The target is an antibiotic biosynthesis monooxygenase family protein from Pseudonocardiaceae.

Target sequence: MIVLVNKMTVLGSAETYERLYERAGRYMEEQPGLIRYQLARSQKQPDVYFNVAEWETAEAFEQAARGERFAELLADLTGLVESDQDVYQVVFEGAPTSGE

Starting minibinder sequence: SVRAIYYALLRLIFGKMRDMEREIANAPPSEKEALKKKFRETVVESFDELDQFLQENPEEHEAEAAEEEQQ

A model of the two together, with the target as the first chain:
């Protein structure tokens, strides 16, 4: 499992950015190997967002990112954000203990 | 290791995309569509190159992933 974290600083309309980013998210939801993703907005810096995406494998992400469909979705975001993305290894994870 | 090389290549792609995003943001409106076309082409080419690397090195990548899961 790998984690992609993308810090995005919105240069213009946050509403426009969120709408366009959701289109990219709907595409990724259809791709094999996506575990989950979240787009979070900073409370302290409301022009800053973090996308955190969990993929089963680096190959799964690479396959989802290939092709013109994803490239076009990303191109629609160009000029609207400054991105700083990196890939992370999961060191540990946890879940709530079952209440039952 | 093959995994380390893969992640280095991926980070290079991310850096290239970030640089082009900044170029597009600062470009005159008349130039933005041509730059966005170049961005799409660069993204497609970059991930195709990454896929070629993975196809050429599947055994080392898989072995490293399996080893990590066993820890």

All structures and binding effects here are computed predictions, not measurements.

## Mutant 1

Q: The binder gets tyrosine in place of Phe14 and proline in place of Lys36. Is the prediction stronger binding, weaker binding or no change?

A: Much weaker predicted binding, with no reliable bound structure. Phe14, on the binder's first helix, rests against target Leu4, Phe61, Gln85 and Asp86. A hydroxyl may fit poorly there, or proline may disrupt the second helix. The starting design remains the current lead.

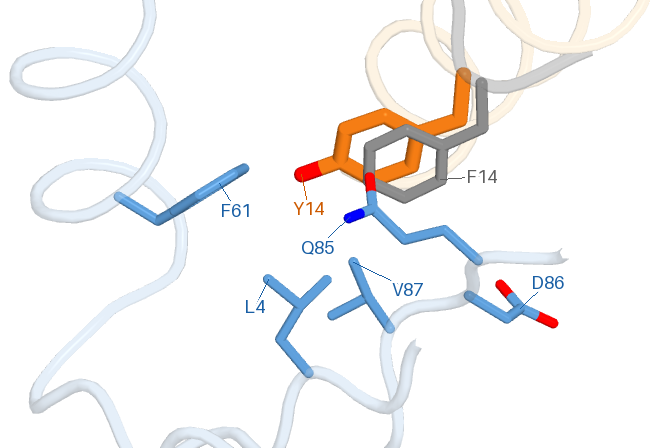
Tyrosine in place of Phe14 near target Leu4, Phe61 and Gln85, with the old side chain gray, the new orange and target residues blue. Only one of the repeated predictions is pictured each time, with dashes for its possible hydrogen bonds; the discussion ignores those that don't recur across predictions.

## Mutant 2

Q: True or false: with leucine in place of Tyr7, valine in place of Arg18, phenylalanine in place of Leu54 and phenylalanine in place of His61, predicted binding falls below the current lead's.

A: False; it is predicted to bind about as well. Leu7 only grazes the target, Val18 loses the salt bridge to target Asp84, and Phe54 touches target Glu59 but not Glu62. The contacts do not explain why these losses cost so little.

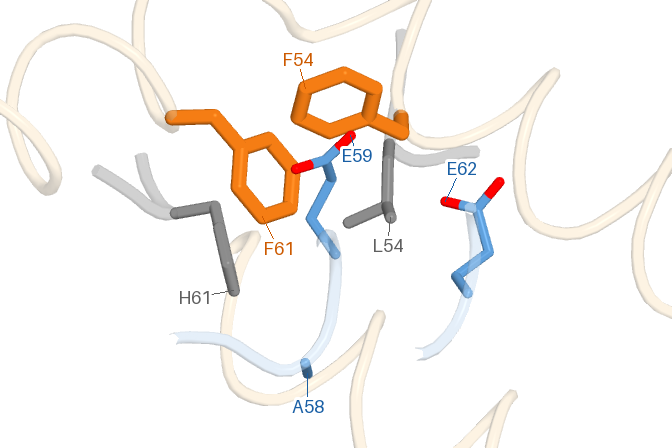
Phenylalanine in place of both Leu54 and His61, near target Glu59 and Glu62.

## Mutant 3

Q: Is the binder predicted to improve with isoleucine in place of Glu21, tyrosine in place of Lys36, leucine in place of Phe47 and glutamate in place of Asp51?

A: No, it is predicted far worse, and cannot be placed reliably. In the current lead, Glu21 hydrogen-bonds to target Ser83, Phe47 covers target Phe61, Ala65 and Arg66, and Asp51 pairs with that arginine. Any of the mutations could be responsible.

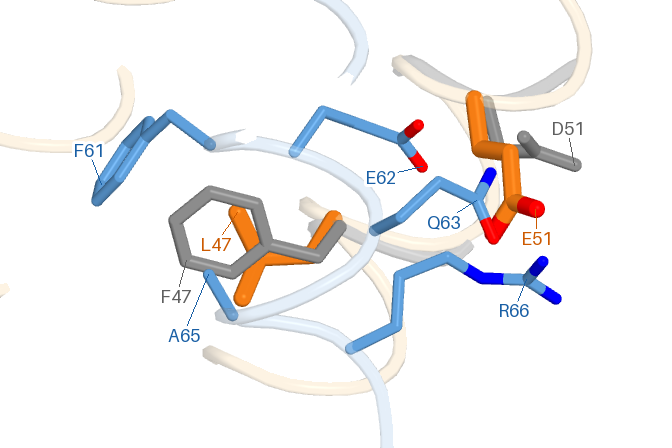
Leucine in place of Phe47 and glutamate in place of Asp51, overlaid on the earlier pose near target Phe61, Glu62 and Arg66.

## Mutant 4

Q: Stronger, weaker or unchanged: what is predicted for phenylalanine in place of Leu10 and isoleucine in place of Glu21?

A: Essentially unchanged. Binder Phe10 keeps target Phe61 and exchanges Val87 for Ala58 and Glu62. Ile21 trades hydrogen bonds to target Ser83 for packing against Val81, so it probably did not sink mutant 3 alone.

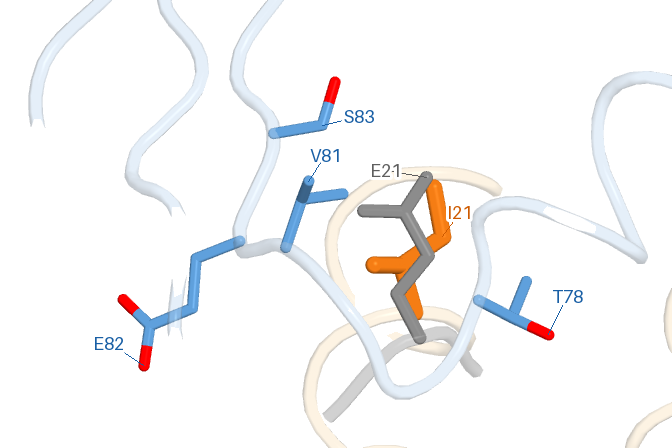
Isoleucine in place of Glu21, near target Val81 and Ser83.

## Mutant 5

Q: True or false: histidine in place of Tyr6 and serine in place of Phe14 weaken predicted binding.

A: True, severely, and no dependable complex emerges. Tyr6 had hydrogen-bonded to the backbone of target Ala58. Serine is too small to fill the space of Phe14, a likely though unisolated cause.

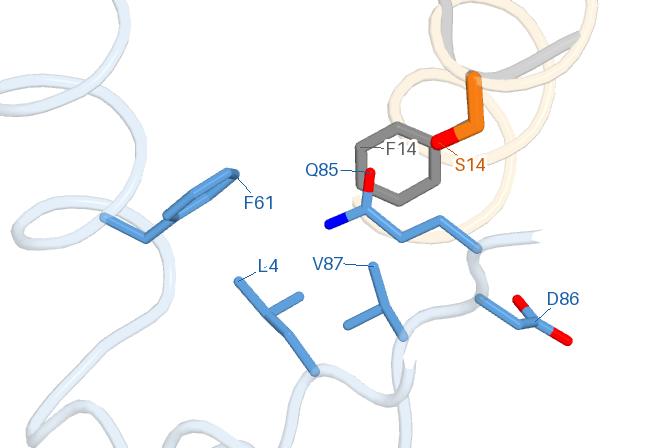
Serine in place of Phe14, near target Leu4, Phe61 and Gln85.

## Mutant 6

Q: Is the mutant with valine in place of Ala25 and histidine in place of Asp51 predicted to be the better binder?

A: Yes, predicted better, and it becomes the current lead. Val25 settles against target loop residues Leu11 and Gly79, which alanine hardly reached. Asp51 formed a salt bridge with target Arg66 but sat beside negative Glu62. His51 hydrogen-bonds to both, plausibly relieving that repulsion.

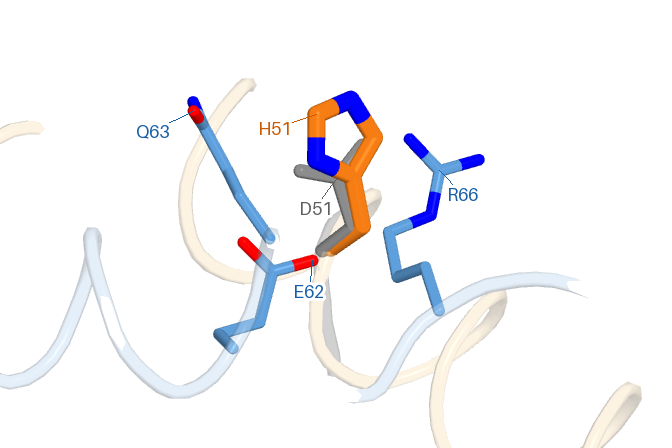
Histidine in place of Asp51, near target Glu62, Gln63 and Arg66.

## Mutant 7

Q: Do arginine in place of Leu54 and tyrosine in place of His61 give a stronger, weaker or unchanged predicted binder?

A: Stronger, by prediction, so both carry forward. Leu54 merely leaned on target Glu62, whereas Arg54 forms a salt bridge with it and touches Glu59. Tyr61 gives the binder's third helix a hydrogen bond to target Glu59. Positive charge and hydrogen-bond donors appear to suit this acidic helix.

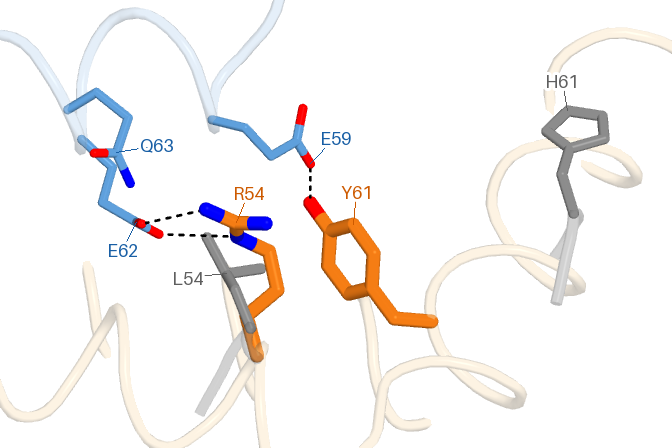
Arginine in place of Leu54 and tyrosine in place of His61, near target Glu59 and Glu62.

## Mutant 8

Q: True or false: predicted binding suffers with phenylalanine in place of Tyr7, glutamine in place of Met17, lysine in place of Arg22 and alanine in place of Arg40.

A: False; the prediction is about level, and the current lead stays. Phe7 adds target Ile2 to its contacts with Ala58 and Val87, while Gln17 remains peripheral. Lys22 releases target Glu82, and Ala40 keeps Ala71 but loses Glu72 and Ala75. Gains and losses may cancel.

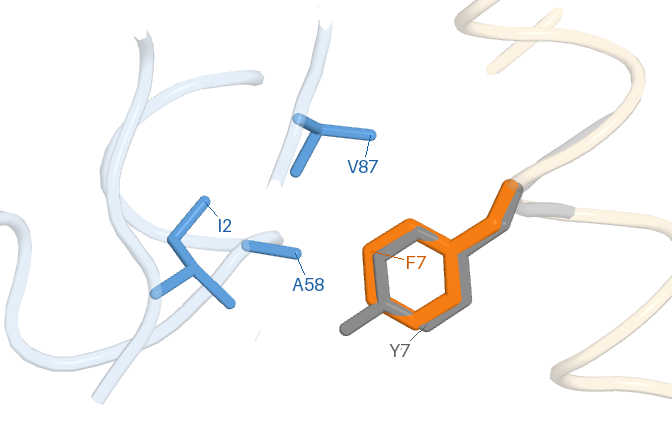
Phenylalanine in place of Tyr7, near target Ile2, Ala58 and Val87.

## Mutant 9

Q: Is better binding predicted with alanine in place of Glu21, tyrosine in place of Phe39, tryptophan in place of Arg40 and methionine in place of Arg54?

A: No, far worse binding is predicted. Ala21 loses the hydrogen bonds to target Ser83, and Met54 the salt bridge to Glu62. Phe39 lay against target Leu74, Ala75 and Thr78, but Tyr39 only brushes Thr78, while Trp40 moves onto Leu74. The losses may add up.

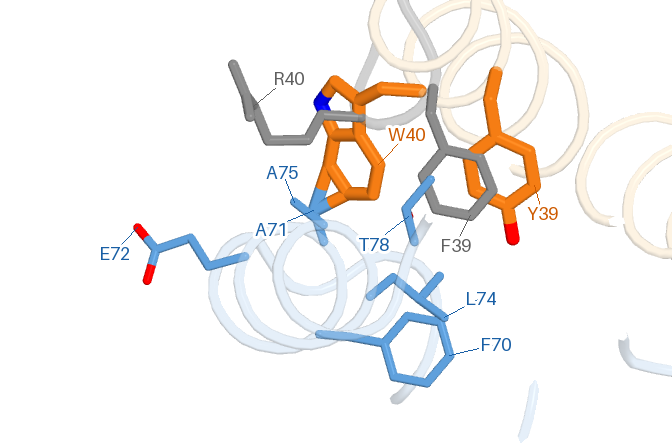
Tryptophan in place of Arg40 and tyrosine in place of Phe39, near target Ala71, Leu74 and Thr78.

## Mutant 10

Q: Stronger, weaker or unchanged: where does the prediction put glutamine in place of Met17 with lysine in place of Ala63?

A: About unchanged. Gln17, like methionine, only skims target Leu74, and now Gln85 too. Binder position 63 makes no lasting contact with either residue, so little is at stake.

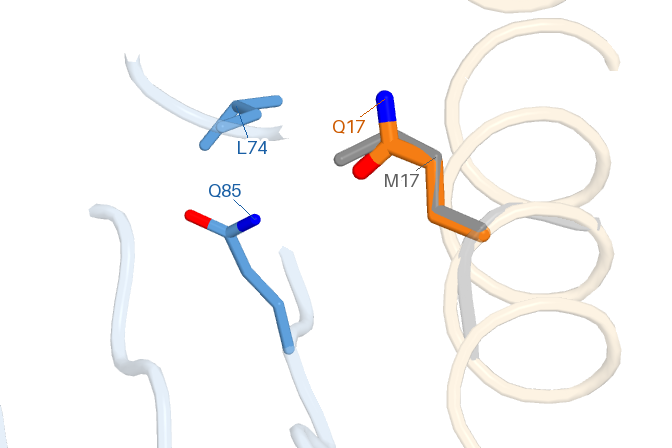
Glutamine in place of Met17, near target Leu74 and Gln85.

## Mutant 11

Q: True or false: lysine in place of Arg3 and valine in place of Ile24 lower predicted affinity.

A: False; predicted affinity is comparable. Both mutations preserve the chemistry: Lys3 still forms a salt bridge with target Glu59, and Val24 still rests on target Thr78.

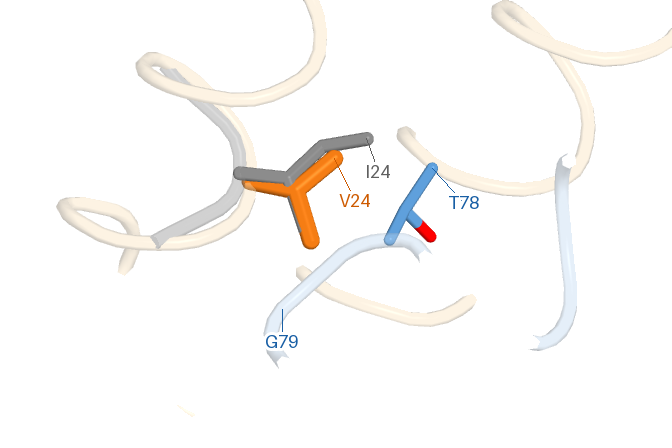
Valine in place of Ile24, near target Thr78 and Gly79.

## Mutant 12

Q: Is the mutant with aspartate in place of Arg22 and methionine in place of Phe47 predicted to bind better?

A: No, it is predicted worse. Asp22 puts a negative charge beside target Glu82, where arginine had packed. Met47 keeps target Ala65 and Arg66 but exchanges Phe61 for Glu62. Repulsion, lost aromatic packing or both could explain the drop.

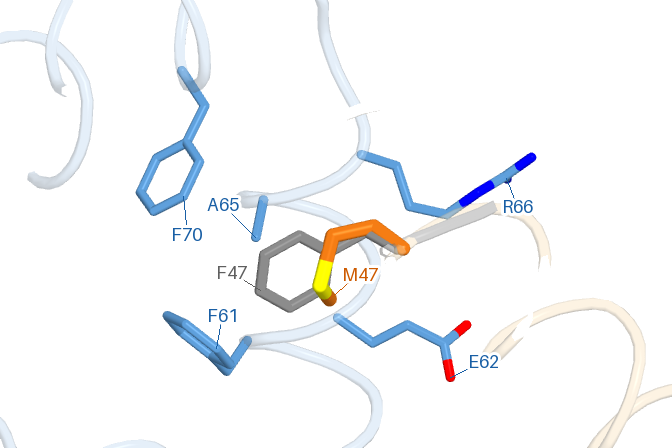
Methionine in place of Phe47, near target Phe61, Ala65 and Arg66.

## Mutant 13

Q: With leucine in place of Arg11 and leucine in place of Tyr61, is predicted binding stronger, weaker or unchanged?

A: Roughly unchanged. Binder Leu11 keeps target Asp86 and adds Val87, while Leu61 loses hold of target Glu59. Unless these offset each other, Arg54 may have mattered more than Tyr61 in mutant 7.

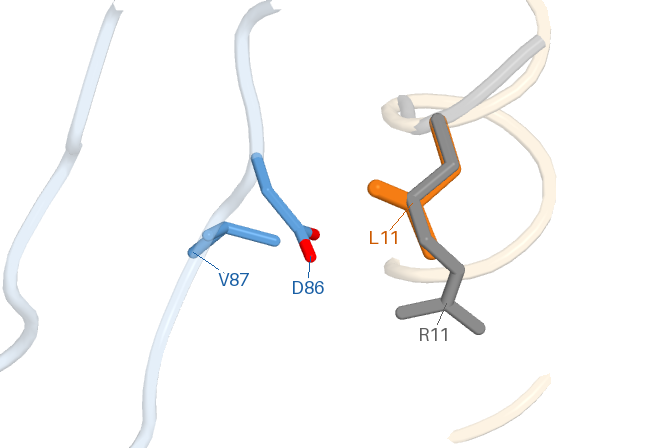
Leucine in place of Arg11, near target Asp86 and Val87.

## Mutant 14

Q: True or false: predicted binding declines with phenylalanine in place of Tyr7, lysine in place of Arg22, tyrosine in place of Phe47 and lysine in place of Ala65.

A: False; it is predicted to bind better, and becomes the current lead. Tyr47 keeps target Phe61, Ala65 and Arg66 and also reaches Phe70. Lys65, on the binder's third helix, adds a salt bridge to target Glu59. These two are the likelier contributors, since Phe7 and Lys22 gain no contacts and also appeared in the neutral mutant 8.

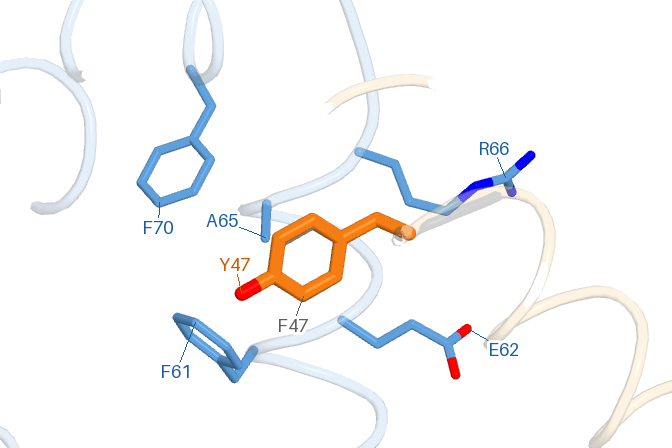
Tyrosine in place of Phe47, near target Phe61, Arg66 and Phe70.

## Mutant 15

Q: Are asparagine in place of Glu21 and glutamate in place of Arg54 predicted to make a better binder?

A: No, predicted worse. Asn21 moves its hydrogen bonds from target Ser83 to the backbone of Gly79 and Val81. Glu54 replaces the salt bridge to target Glu62 with like charges side by side, the likelier culprit given that position 21 tolerated isoleucine in mutant 4.

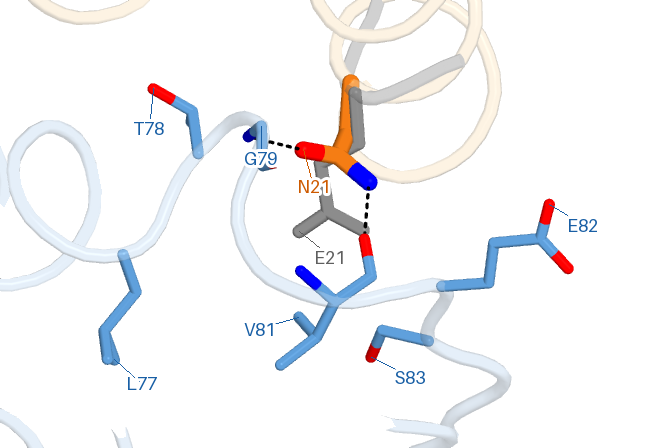
Asparagine in place of Glu21, near target Gly79, Val81 and Ser83.

## Mutant 16

Q: Stronger, weaker or unchanged: what is predicted for glutamate in place of Arg11, arginine in place of Phe14, isoleucine in place of Lys36 and valine in place of His51?

A: Much weaker predicted binding. Glu11 brings like charge near target Asp86, and Arg14 keeps only Gln85, abandoning the hydrophobic Leu4 and Phe61. Ile36 loses a hydrogen bond to target Thr78, and Val51 those to Glu62 and Arg66. The blame cannot be divided.

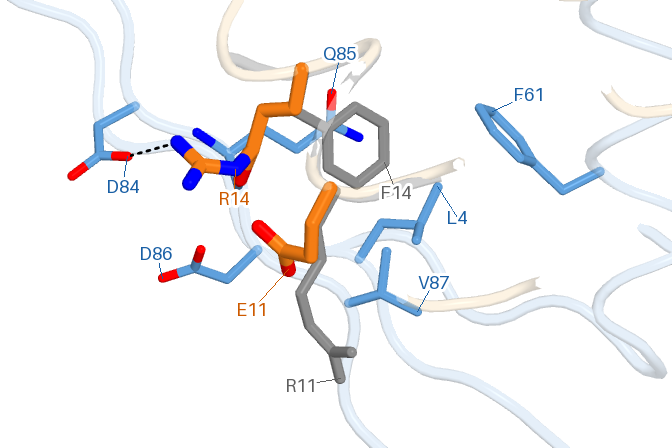
Arginine in place of Phe14 and glutamate in place of Arg11, near target Leu4, Phe61 and Asp86.

## Mutant 17

Q: True or false: serine in place of Lys36 and histidine in place of Val44 reduce predicted binding.

A: False; it is predicted to bind about as well. Ser36 hydrogen-bonds to target Thr78 and the Ala75 backbone, apparently standing in for lysine. His44 trades packing against target Glu68 for a hydrogen bond to the Arg66 backbone.

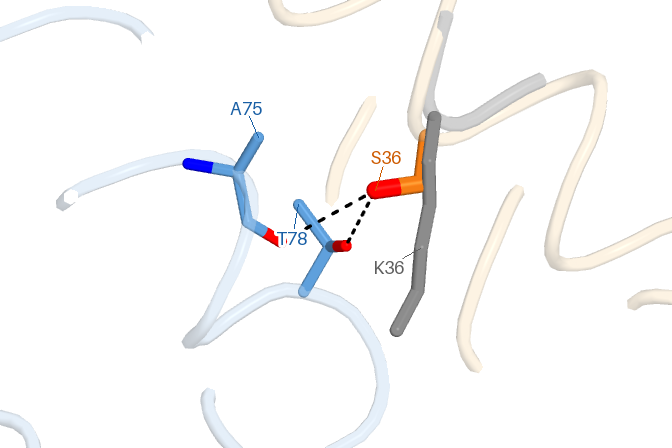
Serine in place of Lys36, near target Ala75 and Thr78.

## Mutant 18

Q: Is the mutant with alanine in place of Val25 and arginine in place of Lys36 predicted to be the better binder?

A: No, predicted comparable. Ala25 draws back from target Leu11 and Gly79, while Arg36 keeps the backbone hydrogen bond to target Thr78 and adds one to its side chain. Either these balance, or His51 supplied most of the gain in mutant 6.

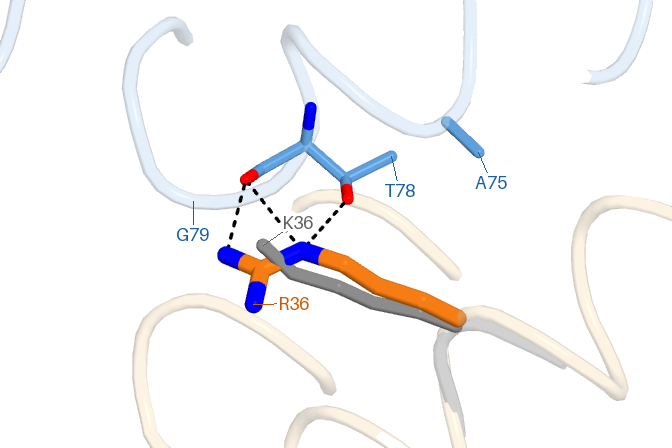
Arginine in place of Lys36, near target Ala75, Thr78 and Gly79.

## What the predictions favor

The best design is mutant 14, which includes the mutations of mutants 6 and 7 and is predicted to bind far better than the start.

Final sequence: SVRAIYFALLRLIFGKMRDMEKEIVNAPPSEKEALKKKFRETVVESYDELHQFRQENPEEYEAEKAEEEQQ

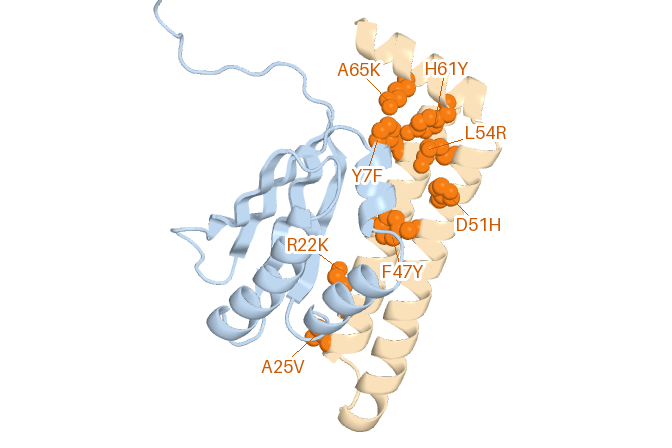
The final complex, with the target pale blue, the binder pale orange and side chains changed from the start as orange spheres.

The predictions favor an aromatic core: binder Phe14 against target Leu4 and Phe61, Tyr47 against target Phe61 and Phe70, and Phe39 against target Leu74. Every mutant replacing Phe14 fares far worse, though each carries other mutations too.

The target's acidic Glu59 and Glu62 appear to want positive or hydrogen-bonding partners, supplied by binder Arg3, His51, Arg54 and Lys65. Binder position 36 seems to suit a donor to target Thr78, whether lysine, arginine or serine, while positions 7 and 17 are more forgiving.

The predictions argue against losing the aromatic rings at binder positions 14 and 47, and against acidic residues at 11, 22 and 54, which face the target's Asp86, Glu82 and Glu62.